# An antibody Fv against a DUF2635 domain-containing protein

The starting design is an antibody Fv modelled against a DUF2635 domain-containing protein from Alphaproteobacteria.

Target: MTNFFLKPALGADGAPVLVRDPETHVPLSALGEWKQAVPYWMRRLRDGDVIDATPVADAVDRPRKRRPEPTAD

Starting design: VH: EVQLLESGGGLVQPGGSLRLSCAASGFTFSSYDMNWVRQAPGKGLEWVSSISSNGSRIYYADSVKGRFTISRDNSKNTLYLQMNSLRAEDTAVYYCAGEDYFMGMDVWGQGTTVTVSS VL: DIQMTQSPSSLSASVGDRVTITCRSSQRIIISLNWYQQKPGKAPKLLIFVADNLQSGVPSRFRGSGSETDFTLTISGLQPEDSATYYCQQAISQTITFGGGTKVEIK

A model of the two together, with the target as the first chain:
Amino acid sequence: MTNFFLKPALGADGAPVLVRDPETHVPLSALGEWKQAVPYWMRRLRDGDVIDATPVADAVDRPRKRRPEPTAD
Amino acid sequence: EVQLLESGGGLVQPGGSLRLSCAASGFTFSSYDMNWVRQAPGKGLEWVSSISSNGSRIYYADSVKGRFTISRDNSKNTLYLQMNSLRAEDTAVYYCAGEDYFMGMDVWGQGTTVTVSS
Amino acid sequence: DIQMTQSPSSLSASVGDRVTITCRSSQRIIISLNWYQQKPGKAPKLLIFVADNLQSGVPSRFRGSGSETDFTLTISGLQPEDSATYYCQQAISQTITFGGGTKVEIK
């Protein structure tokens, strides 16, 4: 099962957008949570209600690129 | 029967305007996100514009932004595309396509042909 | 915009063959990738949604796989009616993009 780490996007006032889990009805934590990549969460990502903060592991043979934000909270 | 039927295509000169319509039947139109996708002769598929099921989110390809306007009327089960300032490169078959939530465009019309030529 | 690169652009294969078509995105799209089939003169038809989910009514010889940036459509046991052009499409961005297409011909 593919998972990704999601945080709520920030609203115009700088506060986290309220996004509830459709099964638990609990608001998505501002610190982020692991979610399954199901249509609901993928759509929230496209619509800009959440951001993808999944950590990325470096590989030994990868091209040398500088990553802009290596940390996830 | 699930159906989308496009209309309003035709021959138009550069700089002209056309309005495409897409009539839906056989499914709950108001629950579908709607898209316009075009295909130039002998070419691949190119997404043009999207509008969410309630109309609150609208997106355009850069190639049409400022010239095309997508809209929908859920009471009439109809999707629209107003095309202004048409260019030769807008020549294509225009499909309307519906997506049930985030599960791909699963309903397509037969397309309507737009030809922009002097 | 997210560029979607399909490979190959065309192929020719025999009935019964296993055919593999790849799609690579210029950015991470997780699993937000759909596959479509289009026959000449017809509208596209959805085959696979969200990387690996088979659309209702699509034969089980079609299989989607992949994640992140590299995706594959596999046809196991190619049939004459599978002669068509296949497109991948990302849906993670607000600006949707299709791959360039892969034309599959039967020898």

The Fv sits on an arginine-rich helical stretch of the target. Heavy Y101 and F102, in CDR-H3, cover the surface around target P39 and R43. Heavy D33 forms salt bridges with target R43 and R46, heavy E99 with R46, and heavy R57 with D47 and D49. Light I30, I31 and I92 supply nonpolar contacts alongside.

Binder residues are labelled heavy or light and numbered sequentially along each chain. The best design so far is called the parent. All structures and binding effects here are computed, not measured.

## Heavy F102S

Heavy F102S has no predicted effect on binding. The phenylalanine lies against target P39, M42, R43 and R46, whereas serine only grazes P39. Light I30 gains contact with target D52, but the contacts do not explain why losing the ring costs so little.

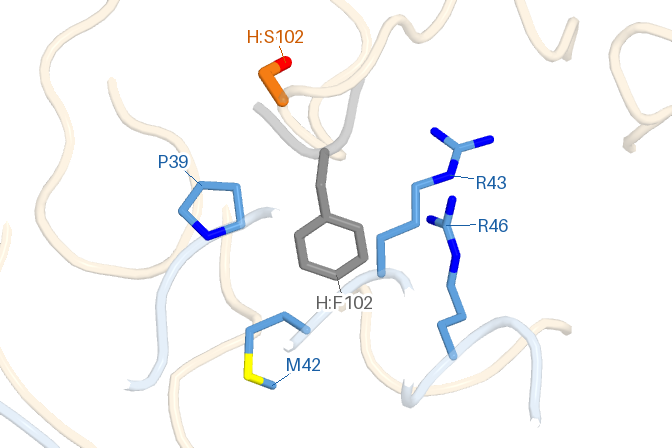
Heavy F102S beside target P39, M42, R43 and R46, with the old side chain gray, the new orange and the target blue. In every panel, a dashed line is a polar contact in that particular model; the discussion ignores those that don't recur across predictions.

## Heavy Y59E/light S32N

Modelling places heavy Y59E/light S32N level with the parent. Neither residue at heavy 59 holds a steady target contact, and light N32, like serine, only brushes target M42. These peripheral positions seem to tolerate both substitutions.

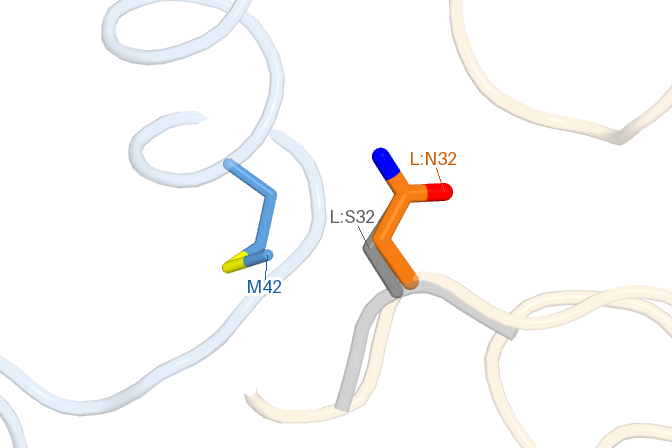
Light S32N beside target M42.

## Heavy R57S/Y101N

Calculations on heavy R57S/Y101N suggest unchanged binding. Serine trades the arginine's salt bridges for a hydrogen bond to target D47, while asparagine keeps only the tyrosine's contact with target P39. New hydrogen bonds, including one from heavy Y59 to target D47, may compensate.

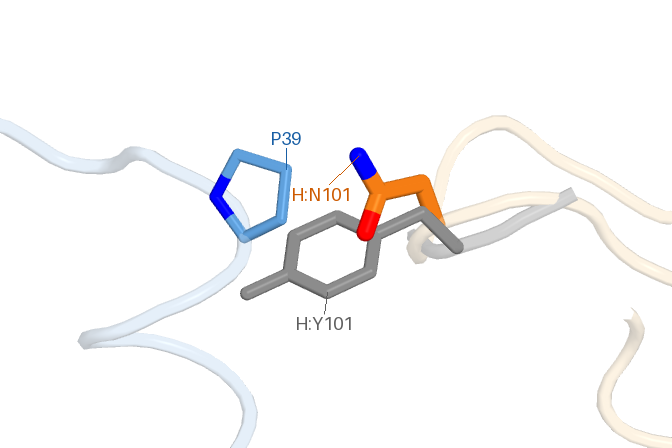
Heavy Y101N near target P39, with the old binder laid onto the new pose.

## Heavy F102D/light I30F

With heavy F102D/light I30F, predicted binding worsens. The variant has no reliable pose. One substitution puts a charge where a ring met target P39 and M42, and the other enlarges a side chain touching target F4 and M42. Either could be responsible.

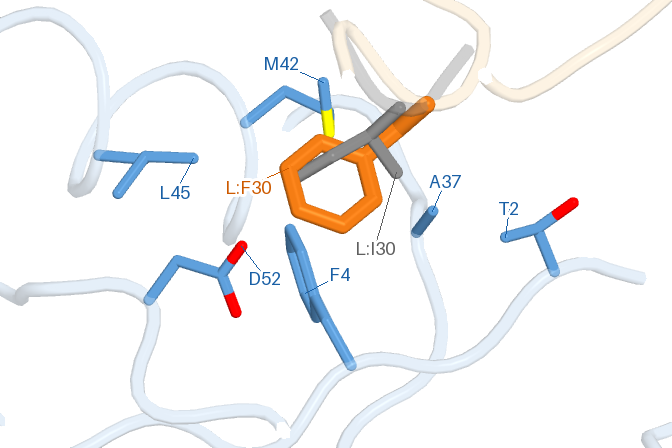
Light I30F among target T2, F4, A37, M42, L45 and D52.

## Heavy Y101Q/light I29P

Upon heavy Y101Q/light I29P, the Fv is expected to lose affinity. No convincing complex emerges. Light I29 hardly reaches target M42, but proline could distort CDR-L1. Since heavy 101 has already accepted an amide, the proline is the likelier, though unproven, cause.

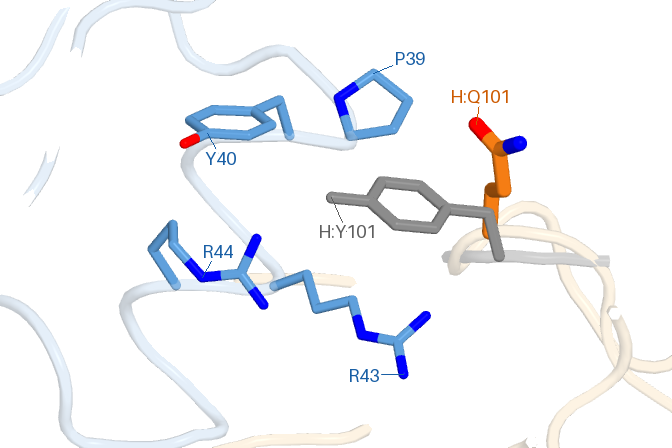
Heavy Y101Q near target P39, Y40, R43 and R44, with the variant laid onto the parent's pose.

## Heavy Y101F/light Q94D

The computed effect of heavy Y101F/light Q94D is neutral. Phenylalanine preserves the packing on target P39, Y40 and R43. The hydrogen bond to target R44 disappears, while the residue's backbone now bonds to R43 and R46. Light D94 gives up the glutamine's bond to the target R46 backbone and forms no salt bridge in return.

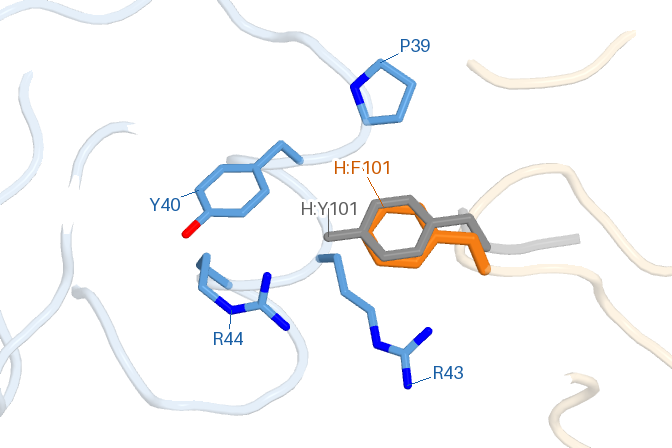
Heavy Y101F beside target P39, Y40, R43 and R44.

## Heavy R57K

Heavy R57K ranks alongside the parent in the model. Lysine still rests on target D47 but loses the salt bridges to D47 and D49, so these ion pairs appear dispensable.

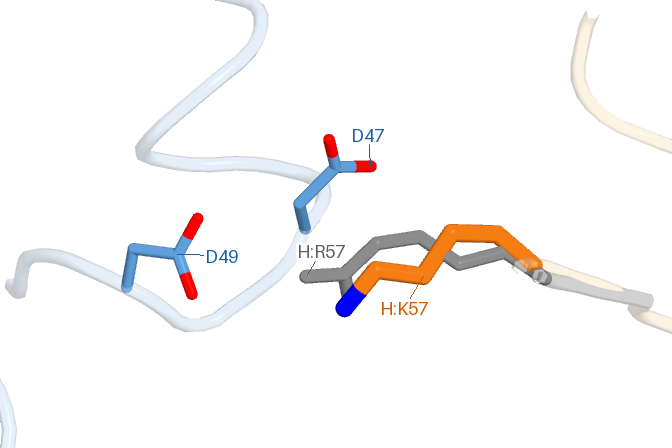
Heavy R57K beside target D47 and D49.

## Light S32Y

Modelling light S32Y suggests poorer binding. Serine just reaches target M42, and with tyrosine there is no dependable pose. A position that accepts asparagine may lack room for a ring.

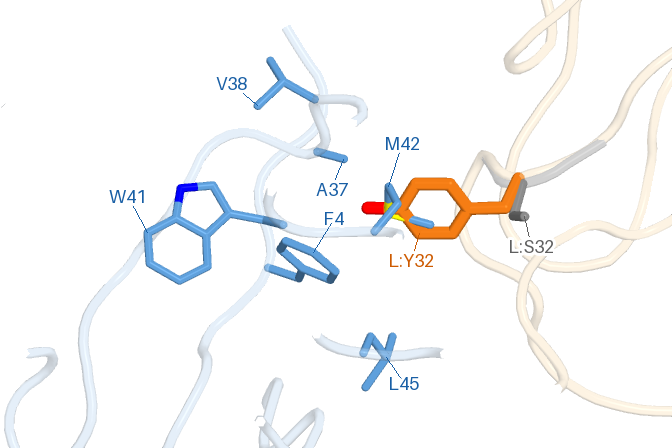
Light S32Y among target F4, A37, V38, W41, M42 and L45, with the variant laid onto the parent's pose.

## Heavy Y101D/F102I

Predicted binding holds with heavy Y101D/F102I. Both rings give way to side chains that only skim the target, aspartate at P39 and R43 and isoleucine at P39. The contacts leave this tolerance unexplained.

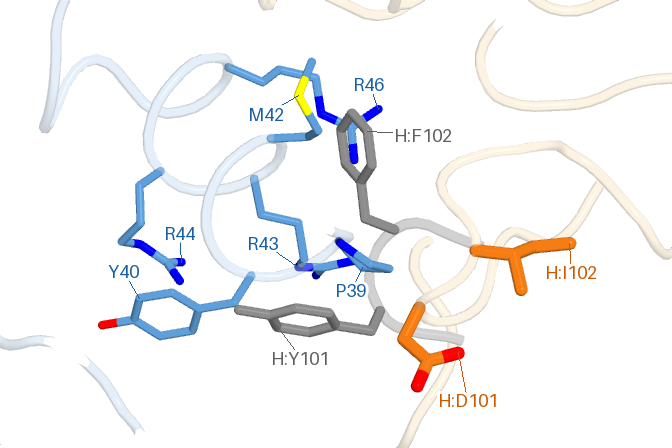
Heavy Y101D/F102I near target P39, Y40, M42, R43, R44 and R46.

## Heavy D33N/Y101T

With heavy D33N/Y101T, the Fv loses affinity in the model. Its pose becomes uncertain. Asparagine removes the charge that paired with target R43 and R46, and threonine removes the ring on target P39 and Y40. Other small residues are tolerated at heavy 101, which points tentatively to the lost charge.

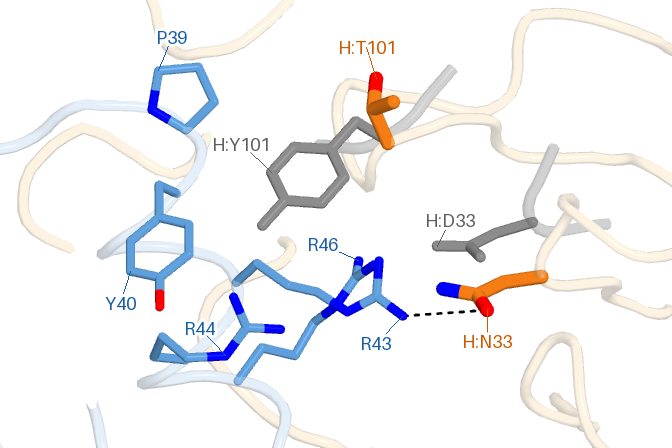
Heavy D33N/Y101T near target P39, Y40, R43, R44 and R46.

## Light R28K/S32D

The predicted effect of light R28K/S32D is unfavorable. The variant finds no well-defined pose. Lysine may replace arginine poorly in the salt bridge to target D52, or aspartate may be costly beside nonpolar target M42. The trial cannot separate them.

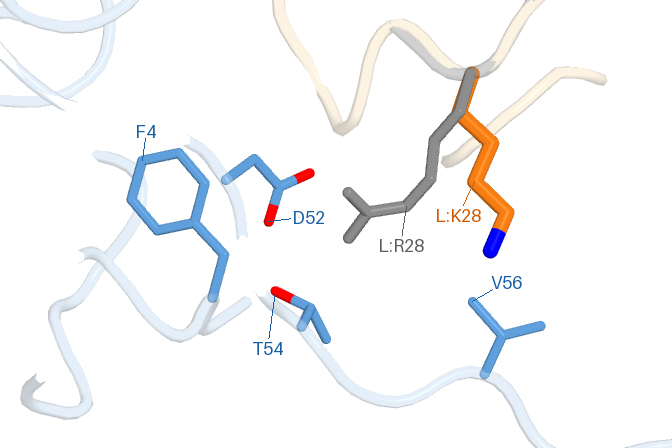
Light R28K near target F4, D52, T54 and V56, with the variant laid onto the parent's pose.

## Heavy F102Y

Modelling places heavy F102Y above the parent, and it is carried forward. Of the phenylalanine's contacts with target P39, M42, R43 and R46, tyrosine retains only P39, while heavy E99 gains a salt bridge to target R43. The hydroxyl may suit these charged surroundings, although no hydrogen bond from it is evident.

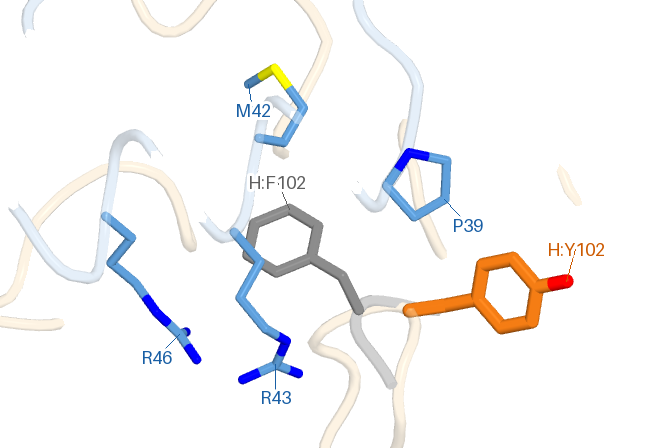
Heavy F102Y beside target P39, M42, R43 and R46.

## Heavy M103Y/light I30F

Calculations on heavy M103Y/light I30F suggest better binding, and both substitutions join the parent. The pose shifts. Heavy 103 moves from target M42, R43 and R46 to P39, and heavy Y102 picks up M42. Light F30 leaves target M42 and spreads across T2, F4 and A37, a plausible seat for a broad ring.

Neither substitution can take sole credit. Still, light I30F is evidently acceptable here, which casts suspicion on its earlier partner, heavy F102D.

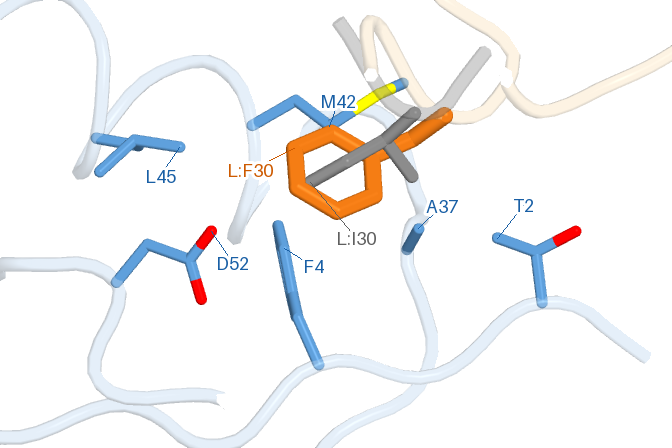
Light I30F among target T2, F4, A37, M42, L45 and D52.

## Heavy Y101G

Predicted binding worsens sharply with heavy Y101G. Packing on target P39, Y40 and R43 vanishes, leaving a backbone hydrogen bond to R43, and target R46 loses its bonds to the backbones of heavy 101 and light A91. Because smaller side chains were tolerated in the starting design, the cost may reflect glycine's flexibility or greater reliance on the ring in the shifted pose.

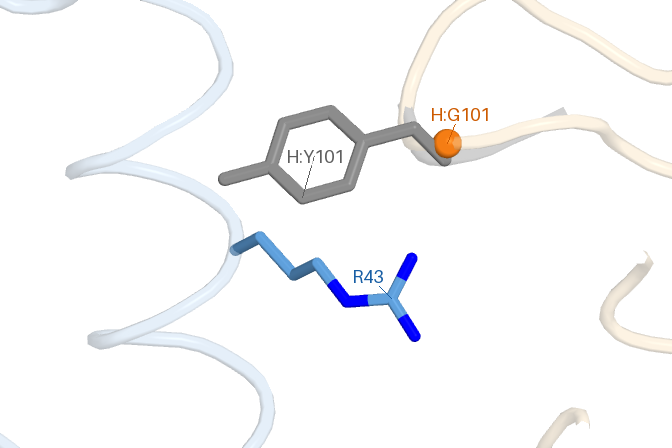
Heavy Y101G near target R43, with the old binder laid onto the new pose.

## Light A91G/I96Q

Upon light A91G/I96Q, the Fv is predicted to gain affinity, and the pair is kept. Glycine preserves the backbone hydrogen bond to target R46, and glutamine comes lightly against R46 where isoleucine had no steady contact. A roomier, more polar setting may suit that arginine, though it loses its salt bridge with heavy D33. The individual contributions are unresolved.

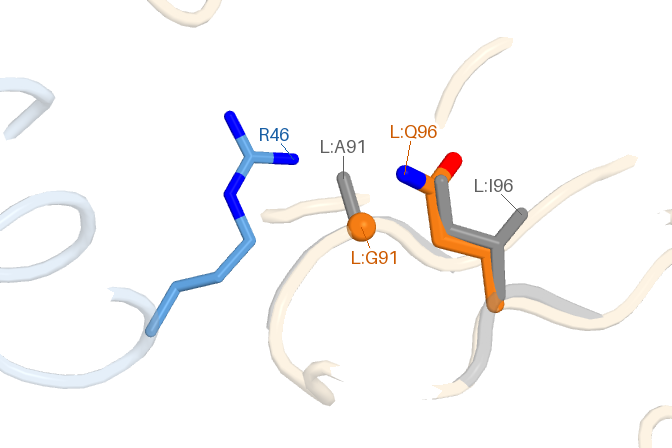
Light A91G/I96Q beside target R46.

## Heavy Y102F/light S32M

The computed effect of heavy Y102F/light S32M is strongly unfavorable. Phenylalanine matches the tyrosine's current contacts with target P39, M42, R43 and R46, and methionine packs on P39 and M42, which serine at most grazed. But the pose shifts, breaking the salt bridge from heavy E99 to target R46 and parting light I31 from target M42 and light I92 from target L45. Both the missing hydroxyl and crowding at light 32 could contribute.

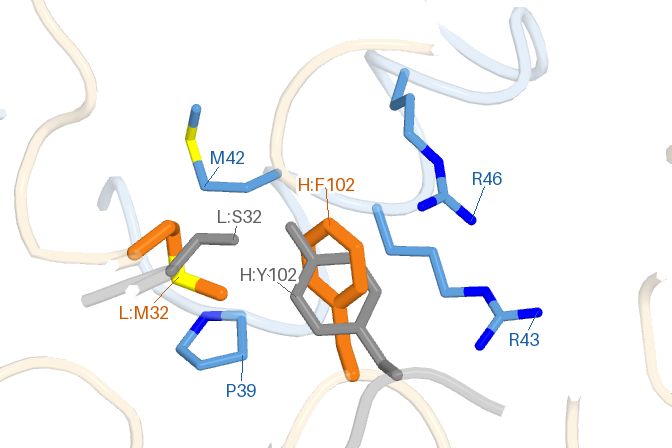
Heavy Y102F/light S32M beside target P39, M42, R43 and R46.

## The resulting design

The best design carries heavy F102Y/M103Y and light I30F/A91G/I96Q. It is predicted to bind far better than the start, with moderate confidence in the modelled interface.

Final design: VH: EVQLLESGGGLVQPGGSLRLSCAASGFTFSSYDMNWVRQAPGKGLEWVSSISSNGSRIYYADSVKGRFTISRDNSKNTLYLQMNSLRAEDTAVYYCAGEDYYYGMDVWGQGTTVTVSS VL: DIQMTQSPSSLSASVGDRVTITCRSSQRIFISLNWYQQKPGKAPKLLIFVADNLQSGVPSRFRGSGSETDFTLTISGLQPEDSATYYCQQGISQTQTFGGGTKVEIK

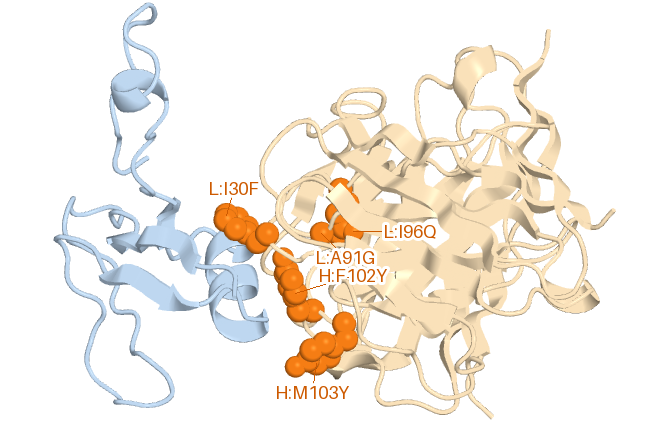
The final complex, with the target pale blue, the binder pale orange and side chains that differ from the start as orange spheres.

## What the target asks of a binder

The predictions favor tyrosines at heavy 101 to 103, together covering target P39, M42, R43 and R46, with the clearest evidence for tyrosine over phenylalanine at heavy 102. Acidic heavy D33 and E99 complement target R43 and R46. Target R46 also bonds with the backbones of heavy Y101 and light G91, and light G91 with Q96 is the preferred pairing beside it.

On the flank, the models favor nonpolar side chains: light F30 on target T2, F4 and A37, and light I31 and I92 around target M42 and L45. Heavy 57 and light 94 appear more permissive.

Light 32 is best kept small and uncharged, and glycine avoided at heavy 101. Neutralizing heavy D33, aspartate at heavy 102, lysine at light 28 and proline at light 29 are also suspect, though each appears only in a paired substitution.